# Minibinder design against a bacterial cytokinin riboside 5'-monophosphate phosphoribohydrolase

A lone arginine stood out at this site on bacterial cytokinin riboside 5'-monophosphate phosphoribohydrolase, the only basic residue among glycine-rich loops, nonpolar side chains and scattered acids.

Target sequence: MISAVTVFCGSSDAVDAKYFAAARELGEKLAKRGWRLIYGGGGVGLMGVLAQAVLAAGGHVTGVIPRALLELGVGDATVSEVVVTDGLRDRKAIMDQRGDAFVGLPGGLGTLEEILEVMTLKQLAYHRKPIAVLDLDGFYEPLWAQIQRGIDLGFIKPEFLDLWYPAPDVDALLRYLESYKPHGYGLKW

Starting binder, a helical design of 84 residues: QKLSSSASSASFKKAQKRLKKIVKLIKKLEKSGGSGDSADDEKKLRKAIRALAAYFYANGLHKSDDAEVLKFQEQLLSLVYFYL

Folding the sequences together gives this model.
Amino acid sequence: MISAVTVFCGSSDAVDAKYFAAARELGEKLAKRGWRLIYGGGGVGLMGVLAQAVLAAGGHVTGVIPRALLELGVGDATVSEVVVTDGLRDRKAIMDQRGDAFVGLPGGLGTLEEILEVMTLKQLAYHRKPIAVLDLDGFYEPLWAQIQRGIDLGFIKPEFLDLWYPAPDVDALLRYLESYKPHGYGLKW
Amino acid sequence: QKLSSSASSASFKKAQKRLKKIVKLIKKLEKSGGSGDSADDEKKLRKAIRALAAYFYANGLHKSDDAEVLKFQEQLLSLVYFYL
């Protein structure tokens, strides 16, 4: 049963309007399901738009913010809950722990790092949570191609493809999360 | 002197002033909420963060064991992570 979703996304305002529209749609639909948003605490870019869409729809937002940024007055302290962390490493751990599911929106290298980390942790059986990424207009297809090459050349086991879902749109992403059944994967390591 | 082993007090005070300007730019971007044209302000922000990081390193501040400098370094690294 999902009650909280951790979302990884970027902080740039210089991206196409379609990415902002997707973030707003996700935020609204999380709130309508009564699912809490767990996110990185930023107020700029997709992070800011996502959090505000949840709040505007009457939902709950938990921002996970390192103390260093909070003390500068940076980040959105107006969300429903602020979790203050000692640094960037424990921030990732708390974001991983607090969510019942993981969602990646299109983003930069930090977003890719966060997505790959939760996939690796799932491969190692640290969790059994669903992982979905919004593959809007094929945004993540180059990542798929790199993973497939790793599989073809023996660096990555084929079972890695079972760990996550590249959703074409927000509705497909949310249907995957709602129907997710964590049986049948068993520890392979 | 606080910075006698690896950096001067004057260079750290200059770094602190640059950080305050960076925070003002971030707060401006936070208020725009993704509306309007904020691309110029975002470019200024990234340039300012990169310049502060370069200044911090060039003046040996990264080698300091002073508690205030170490706290500043964590703030700077967190800004790099969030905004670059």

All structures and effects on binding were computed rather than measured. Each variant was built from, and compared with, the best design so far, called the reference. Substitutions always refer to the binder.

## 1. A10P and F82M

Binder A10, in helix 1, had no lasting target contact. F82, in helix 3, rested against target P66, L69 and R91, and its backbone hydrogen-bonded to target S11. If tested, this variant was expected to come out level with the reference, and it was not kept. P10 made no steady contact, while M82 touched target M47 and L69 without the backbone bond. New contacts, including binder R46 against target S12 and D13, may have offset the losses.

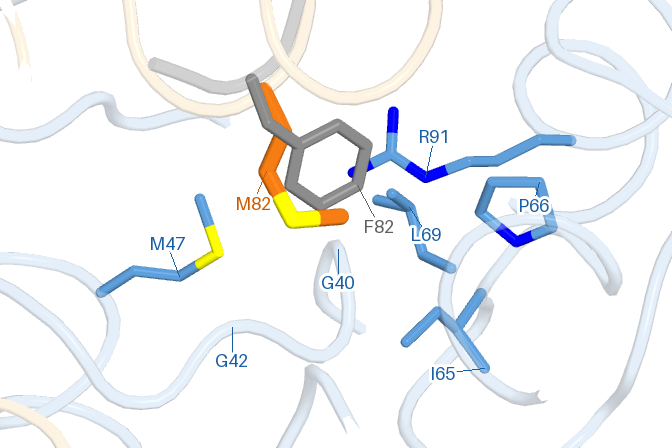
F82M is shown with the old side chain in gray, the new one in orange, and target residues including M47, L69 and R91 in blue. In every panel, a dashed line is a polar contact in that particular model; the discussion ignores those that don't recur across predictions.

## 2. G36S, Q75W and F82Y

Binder G36 lay in a loop without steady target contact. In helix 3, Q75 touched target A68 and L72, and F82 met target P66, L69 and R91. With these substitutions, the binder ranked above the reference in predicted binding and replaced it.

W75 kept its neighbors and added a hydrogen bond to target E71. Y82 preserved the phenylalanine's contacts, reached target M47, and hydrogen-bonded to target R91 and the G40 backbone. S36 remained unengaged. Both aromatic residues plausibly helped by combining a broad nonpolar face with a polar group, though their contributions were not separated.

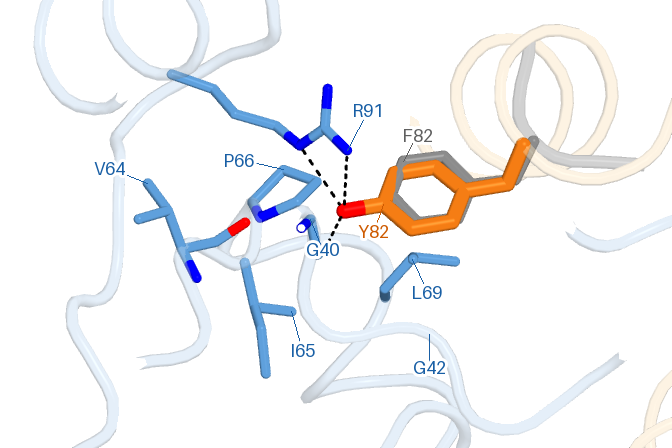
F82Y is shown with target G40, P66, L69 and R91.

## 3. E30P and K71I

Binder E30, in helix 1, touched target G43 and hydrogen-bonded to the G75 backbone. Binder K71, in helix 3, formed a salt bridge with target E71. With both replaced, predicted affinity fell sharply. No reliable bound arrangement emerged, so new contacts could not be read. Proline may have distorted the helix, and neither new side chain could reproduce the original polar interaction.

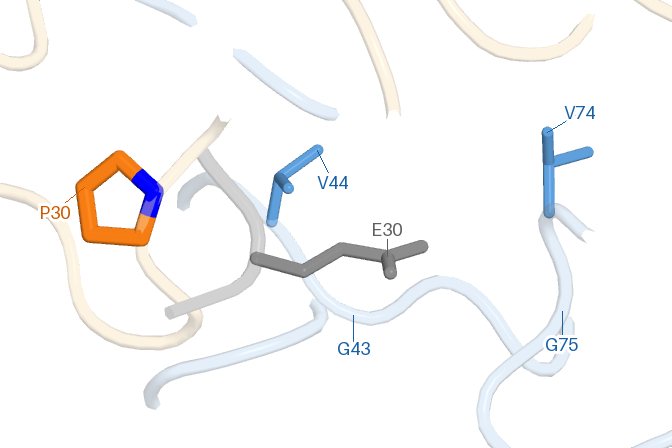
E30P is shown with target G43, V44, V74 and G75.

## 4. V23D and Y82H

Binder V23, in helix 1, leaned on target L72, while Y82 bridged target G40 and R91. Predicted affinity was severely compromised, and the reference stood. The variant could not be placed with confidence. A charge against leucine or a shorter ring at position 82 could each have been responsible.

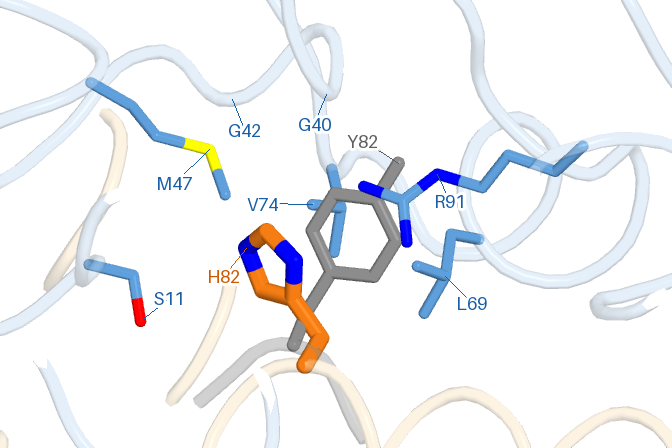
Y82H is shown with target G40, M47, L69 and R91.

## 5. E30V and Y83T

Binder E30 bonded to the target G75 backbone, and Y83, in helix 3, lay against target S11 and V44. In a test, this pair was expected to finish far behind the reference. Its binding geometry was uncertain. Valine cannot form the side-chain hydrogen bond, threonine offers less surface than tyrosine, and both are relatively poor helix formers, any of which might have mattered.

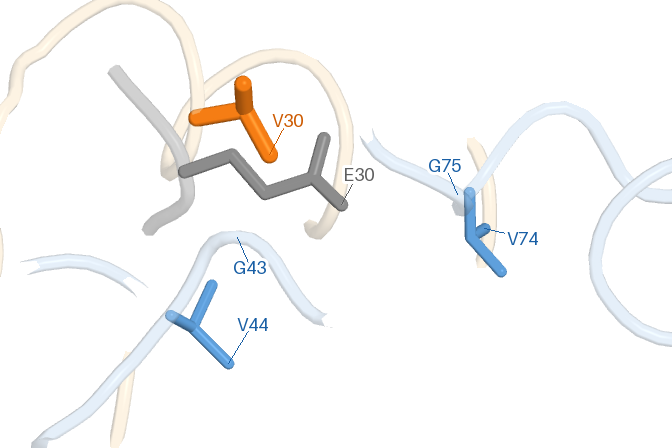
E30V is shown with target G43, V44, V74 and G75.

## 6. L19Y, R46N and Y82T

Binder L19, in helix 1, touched target L72, and R46, in helix 2, formed a salt bridge with target D13. Y82 occupied the pocket beside target R91. With all three changed, the binder ranked far below the reference in predicted binding. No trustworthy complex resulted. Threonine was probably too short to fill the pocket, but the other substitutions could have shared the blame.

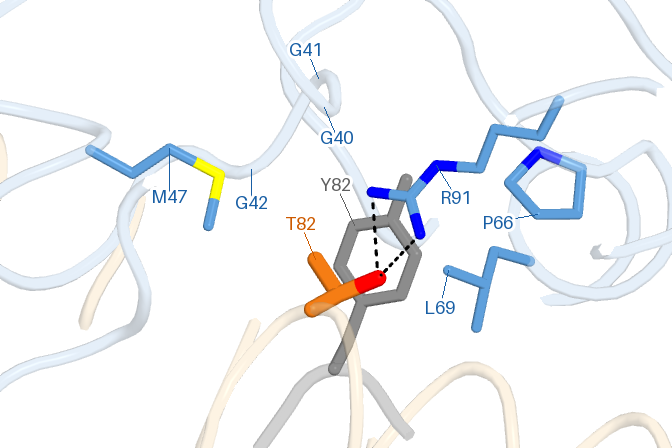
Y82T is shown with target G40, M47, P66 and R91.

## 7. E42F

Binder E42, in helix 2, touched target A14 and hydrogen-bonded to its backbone. Through this single substitution, predicted affinity rose, and the variant became the reference. F42 spread across target S11, S12, D13 and V44. The wider contact probably outweighed the lost bond, and removing a negative charge near target D13 may also have helped.

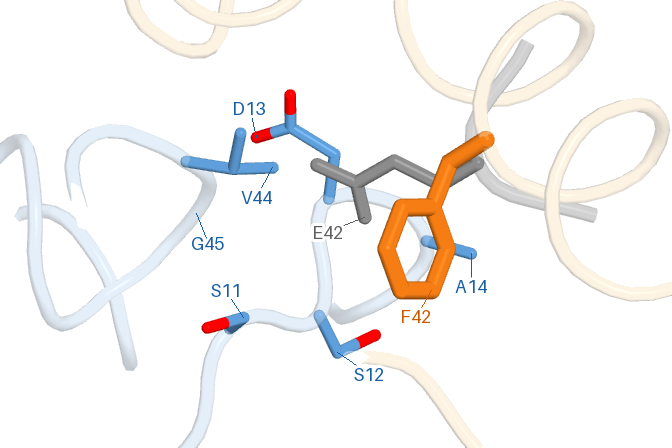
E42F is shown with target S11, S12, D13, A14 and V44.

## 8. Y82I

Binder Y82 sat among target M47, P66 and L69, bonding to G40 and R91. Predicted affinity was compromised, so tyrosine stayed. I82 retained the backbone bond to target S11 and contact with L69 and R91, but lost both side-chain hydrogen bonds and contact with G40, M47 and P66. This isolated change suggested that the pocket rewarded tyrosine's reach and polar tip.

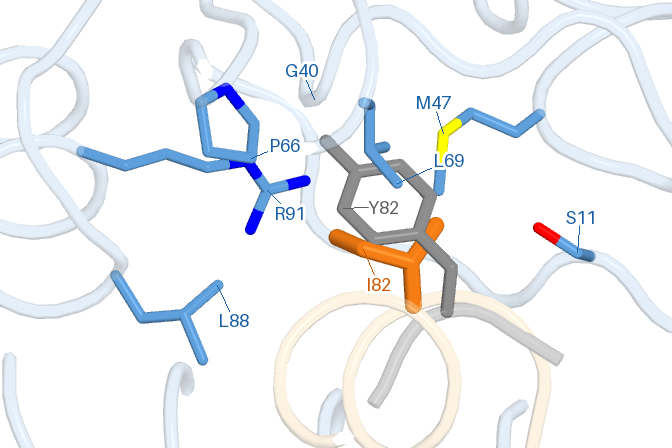
Y82I is shown with target S11, G40, L69 and R91.

## 9. L19Y, E30M and A39G

Binder L19 met target L72, E30 met target G43 and G75, and A39, in helix 2, met target A14. If tested, the variant was expected to trail the reference by a wide margin. Its position on the target was unresolved. Crowding at 19, a lost hydrogen bond at 30 and a helix loosened by glycine were all possible causes.

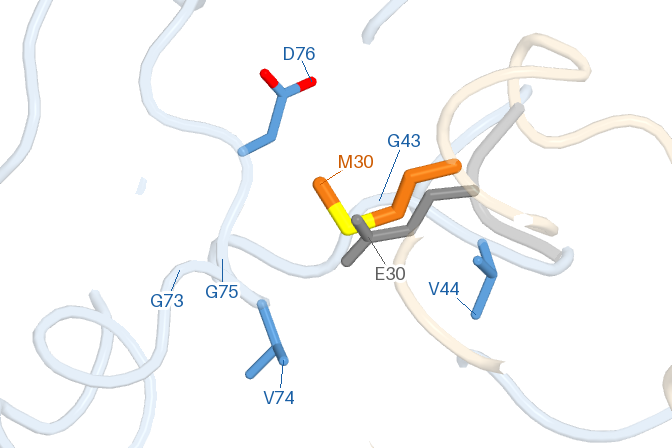
E30M is shown with target G43, V74 and G75.

## 10. E30L and F42L

Binder E30 bonded to target G75, while F42 covered target S11 through D13 and V44. With leucine at both positions, the binder ranked far below the reference in modelled binding. L30 touched target G43 and V74 without the hydrogen bond, and L42 reached only target D13. Binder S38 also lost its bond to target D13, and A39 and K43 left target A14, suggesting a looser hold on that whole loop.

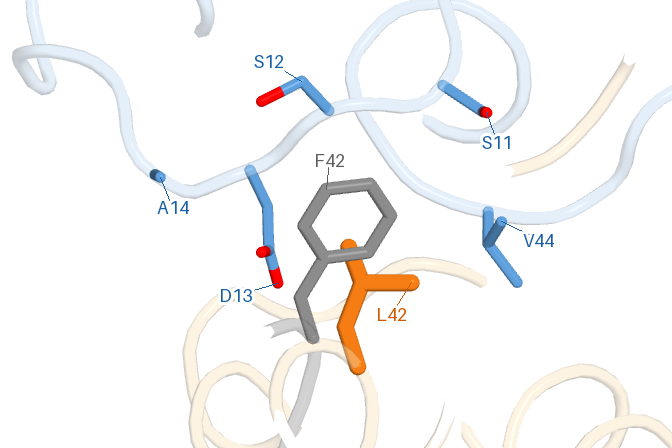
F42L is shown with target S11, S12, D13 and V44.

## 11. A39R

Binder A39 rested on target A14. After the change to arginine, predicted affinity held steady, and alanine was retained. R39 touched the same residue and formed no salt bridge with nearby target D13, so its length and charge apparently added little.

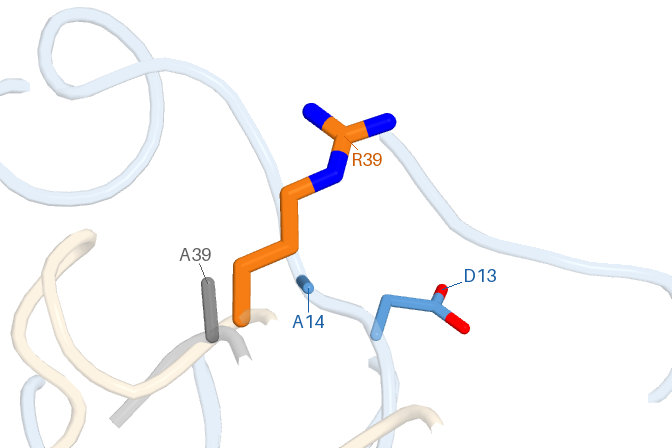
A39R is shown with target D13 and A14.

## 12. G34S, F42D and W75Q

Binder loop residue G34 grazed target D13, and F42 covered target S11 through D13 and V44. W75 lay on target A68 and L72 and bonded to E71. Predicted affinity was reduced, and the reference stood.

S34 reached target F20. D42 hydrogen-bonded to target S12 and the D13 backbone but gave up S11 and V44, while Q75 lacked the bond to target E71. The new interactions seemingly could not compensate for removing both aromatic side chains.

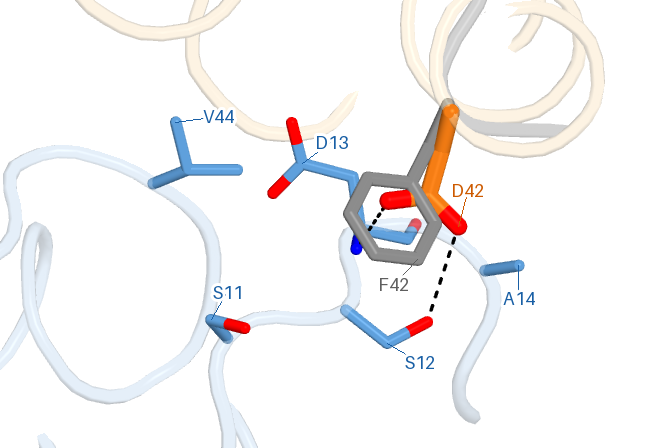
F42D is shown with target S11, S12, D13 and V44.

## 13. S32Y

Binder S32, in helix 1, only brushed target D13. In a test, the variant was expected to match the reference, and it was not adopted. Y32 found no lasting target partner, which probably explained the neutral result.

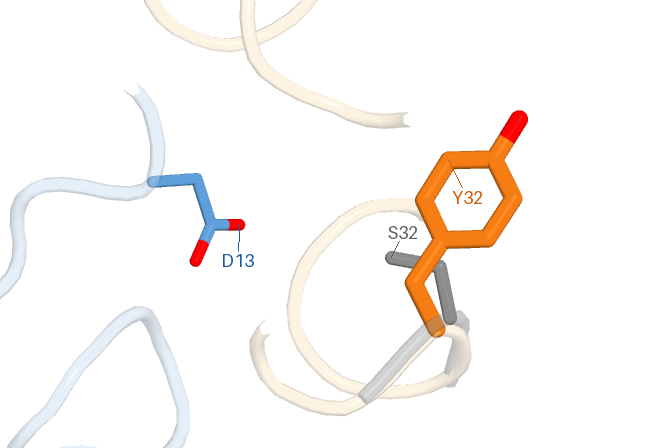
S32Y is shown with target D13.

## 14. S38N and S78T

Binder loop residue S38 hydrogen-bonded to target D13, and S78, in helix 3, touched target L69. With this pair, the binder ranked above the reference in predicted binding, and both substitutions were carried forward.

T78 touched target A68 as well as L69, plausibly through its extra methyl group. N38 stayed against target D13 without the hydrogen bond, while the binder S35 backbone gained one to D13. Binder E30 also reached target V74, and Y82 lost its backbone bond to target S11. Neither substitution could be credited alone.

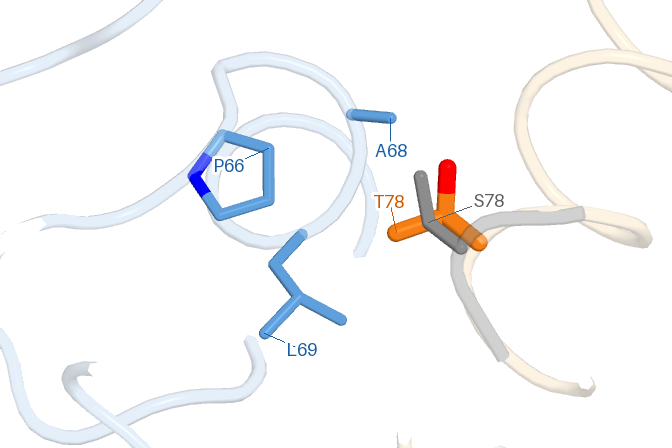
S78T is shown with target P66, A68 and L69.

## 15. K63D

Binder K63 sat in a loop with no persistent target contact. When its charge was reversed, predicted affinity held steady, and lysine stayed. D63 was equally unengaged, presumably too distant to matter.

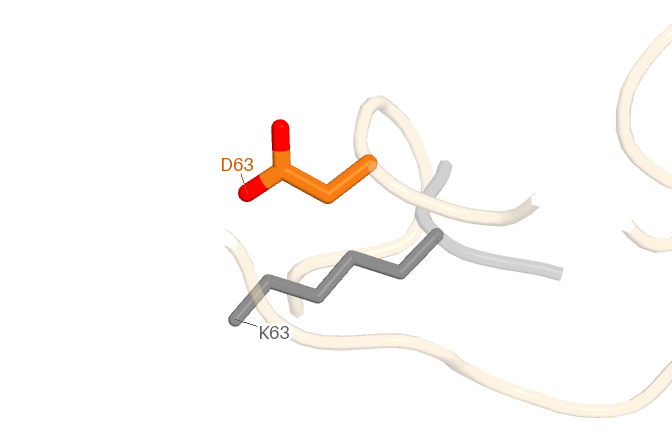
K63D is shown with no target residue close enough to draw.

## 16. K31S

Binder K31, in helix 1, had no regular target partner. Predicted affinity was essentially unaltered, and the reference remained. S31 also made no steady contact, suggesting that this position lay outside the interface despite adjoining E30.

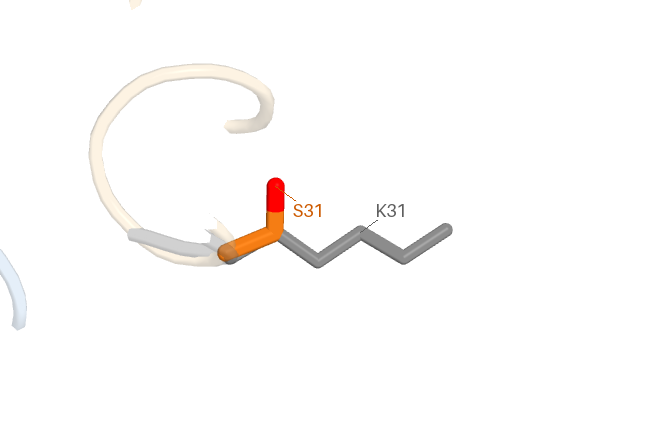
K31S is shown with no target residue near enough to draw.

## What the predictions favored

The best design was variant 14, carrying G36S, S38N, E42F, Q75W, S78T and F82Y. It ranked far above the start in predicted binding, with a confidently modelled interface.

Final sequence: QKLSSSASSASFKKAQKRLKKIVKLIKKLEKSGGSSDNADDFKKLRKAIRALAAYFYANGLHKSDDAEVLKFQEWLLTLVYYYL

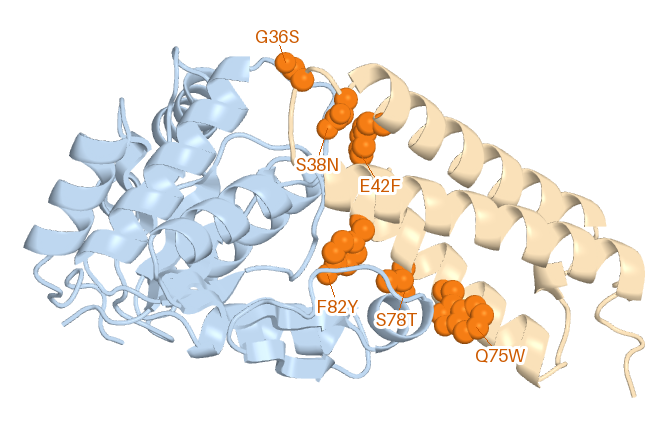
The final complex is shown with the target in pale blue, the binder in pale orange, and side chains differing from the start as orange spheres.

The predictions most clearly favored tyrosine at binder position 82, bonding to target G40 and R91, and phenylalanine at 42, covering the target S11 to D13 loop and V44. Single substitutions supported both. Binder W75 and T78, beside target A68, and N38, beside target D13, were favored only in combinations. Nonpolar binder L19, V23, I26 and L79 covered target L72 and V74, Y83 lay on target S11 and V44, and binder K71 paired with target E71.

The predictions also favored keeping binder E30, with its bond to the target G75 backbone. Every variant replacing it fared far worse, although each carried other changes. They argued against isoleucine at 82 and, less directly, against histidine or threonine there, nonaromatic residues at 42, and a charge at 23. Substitutions at binder positions 31, 32 and 63, and arginine at 39, offered no predicted gain.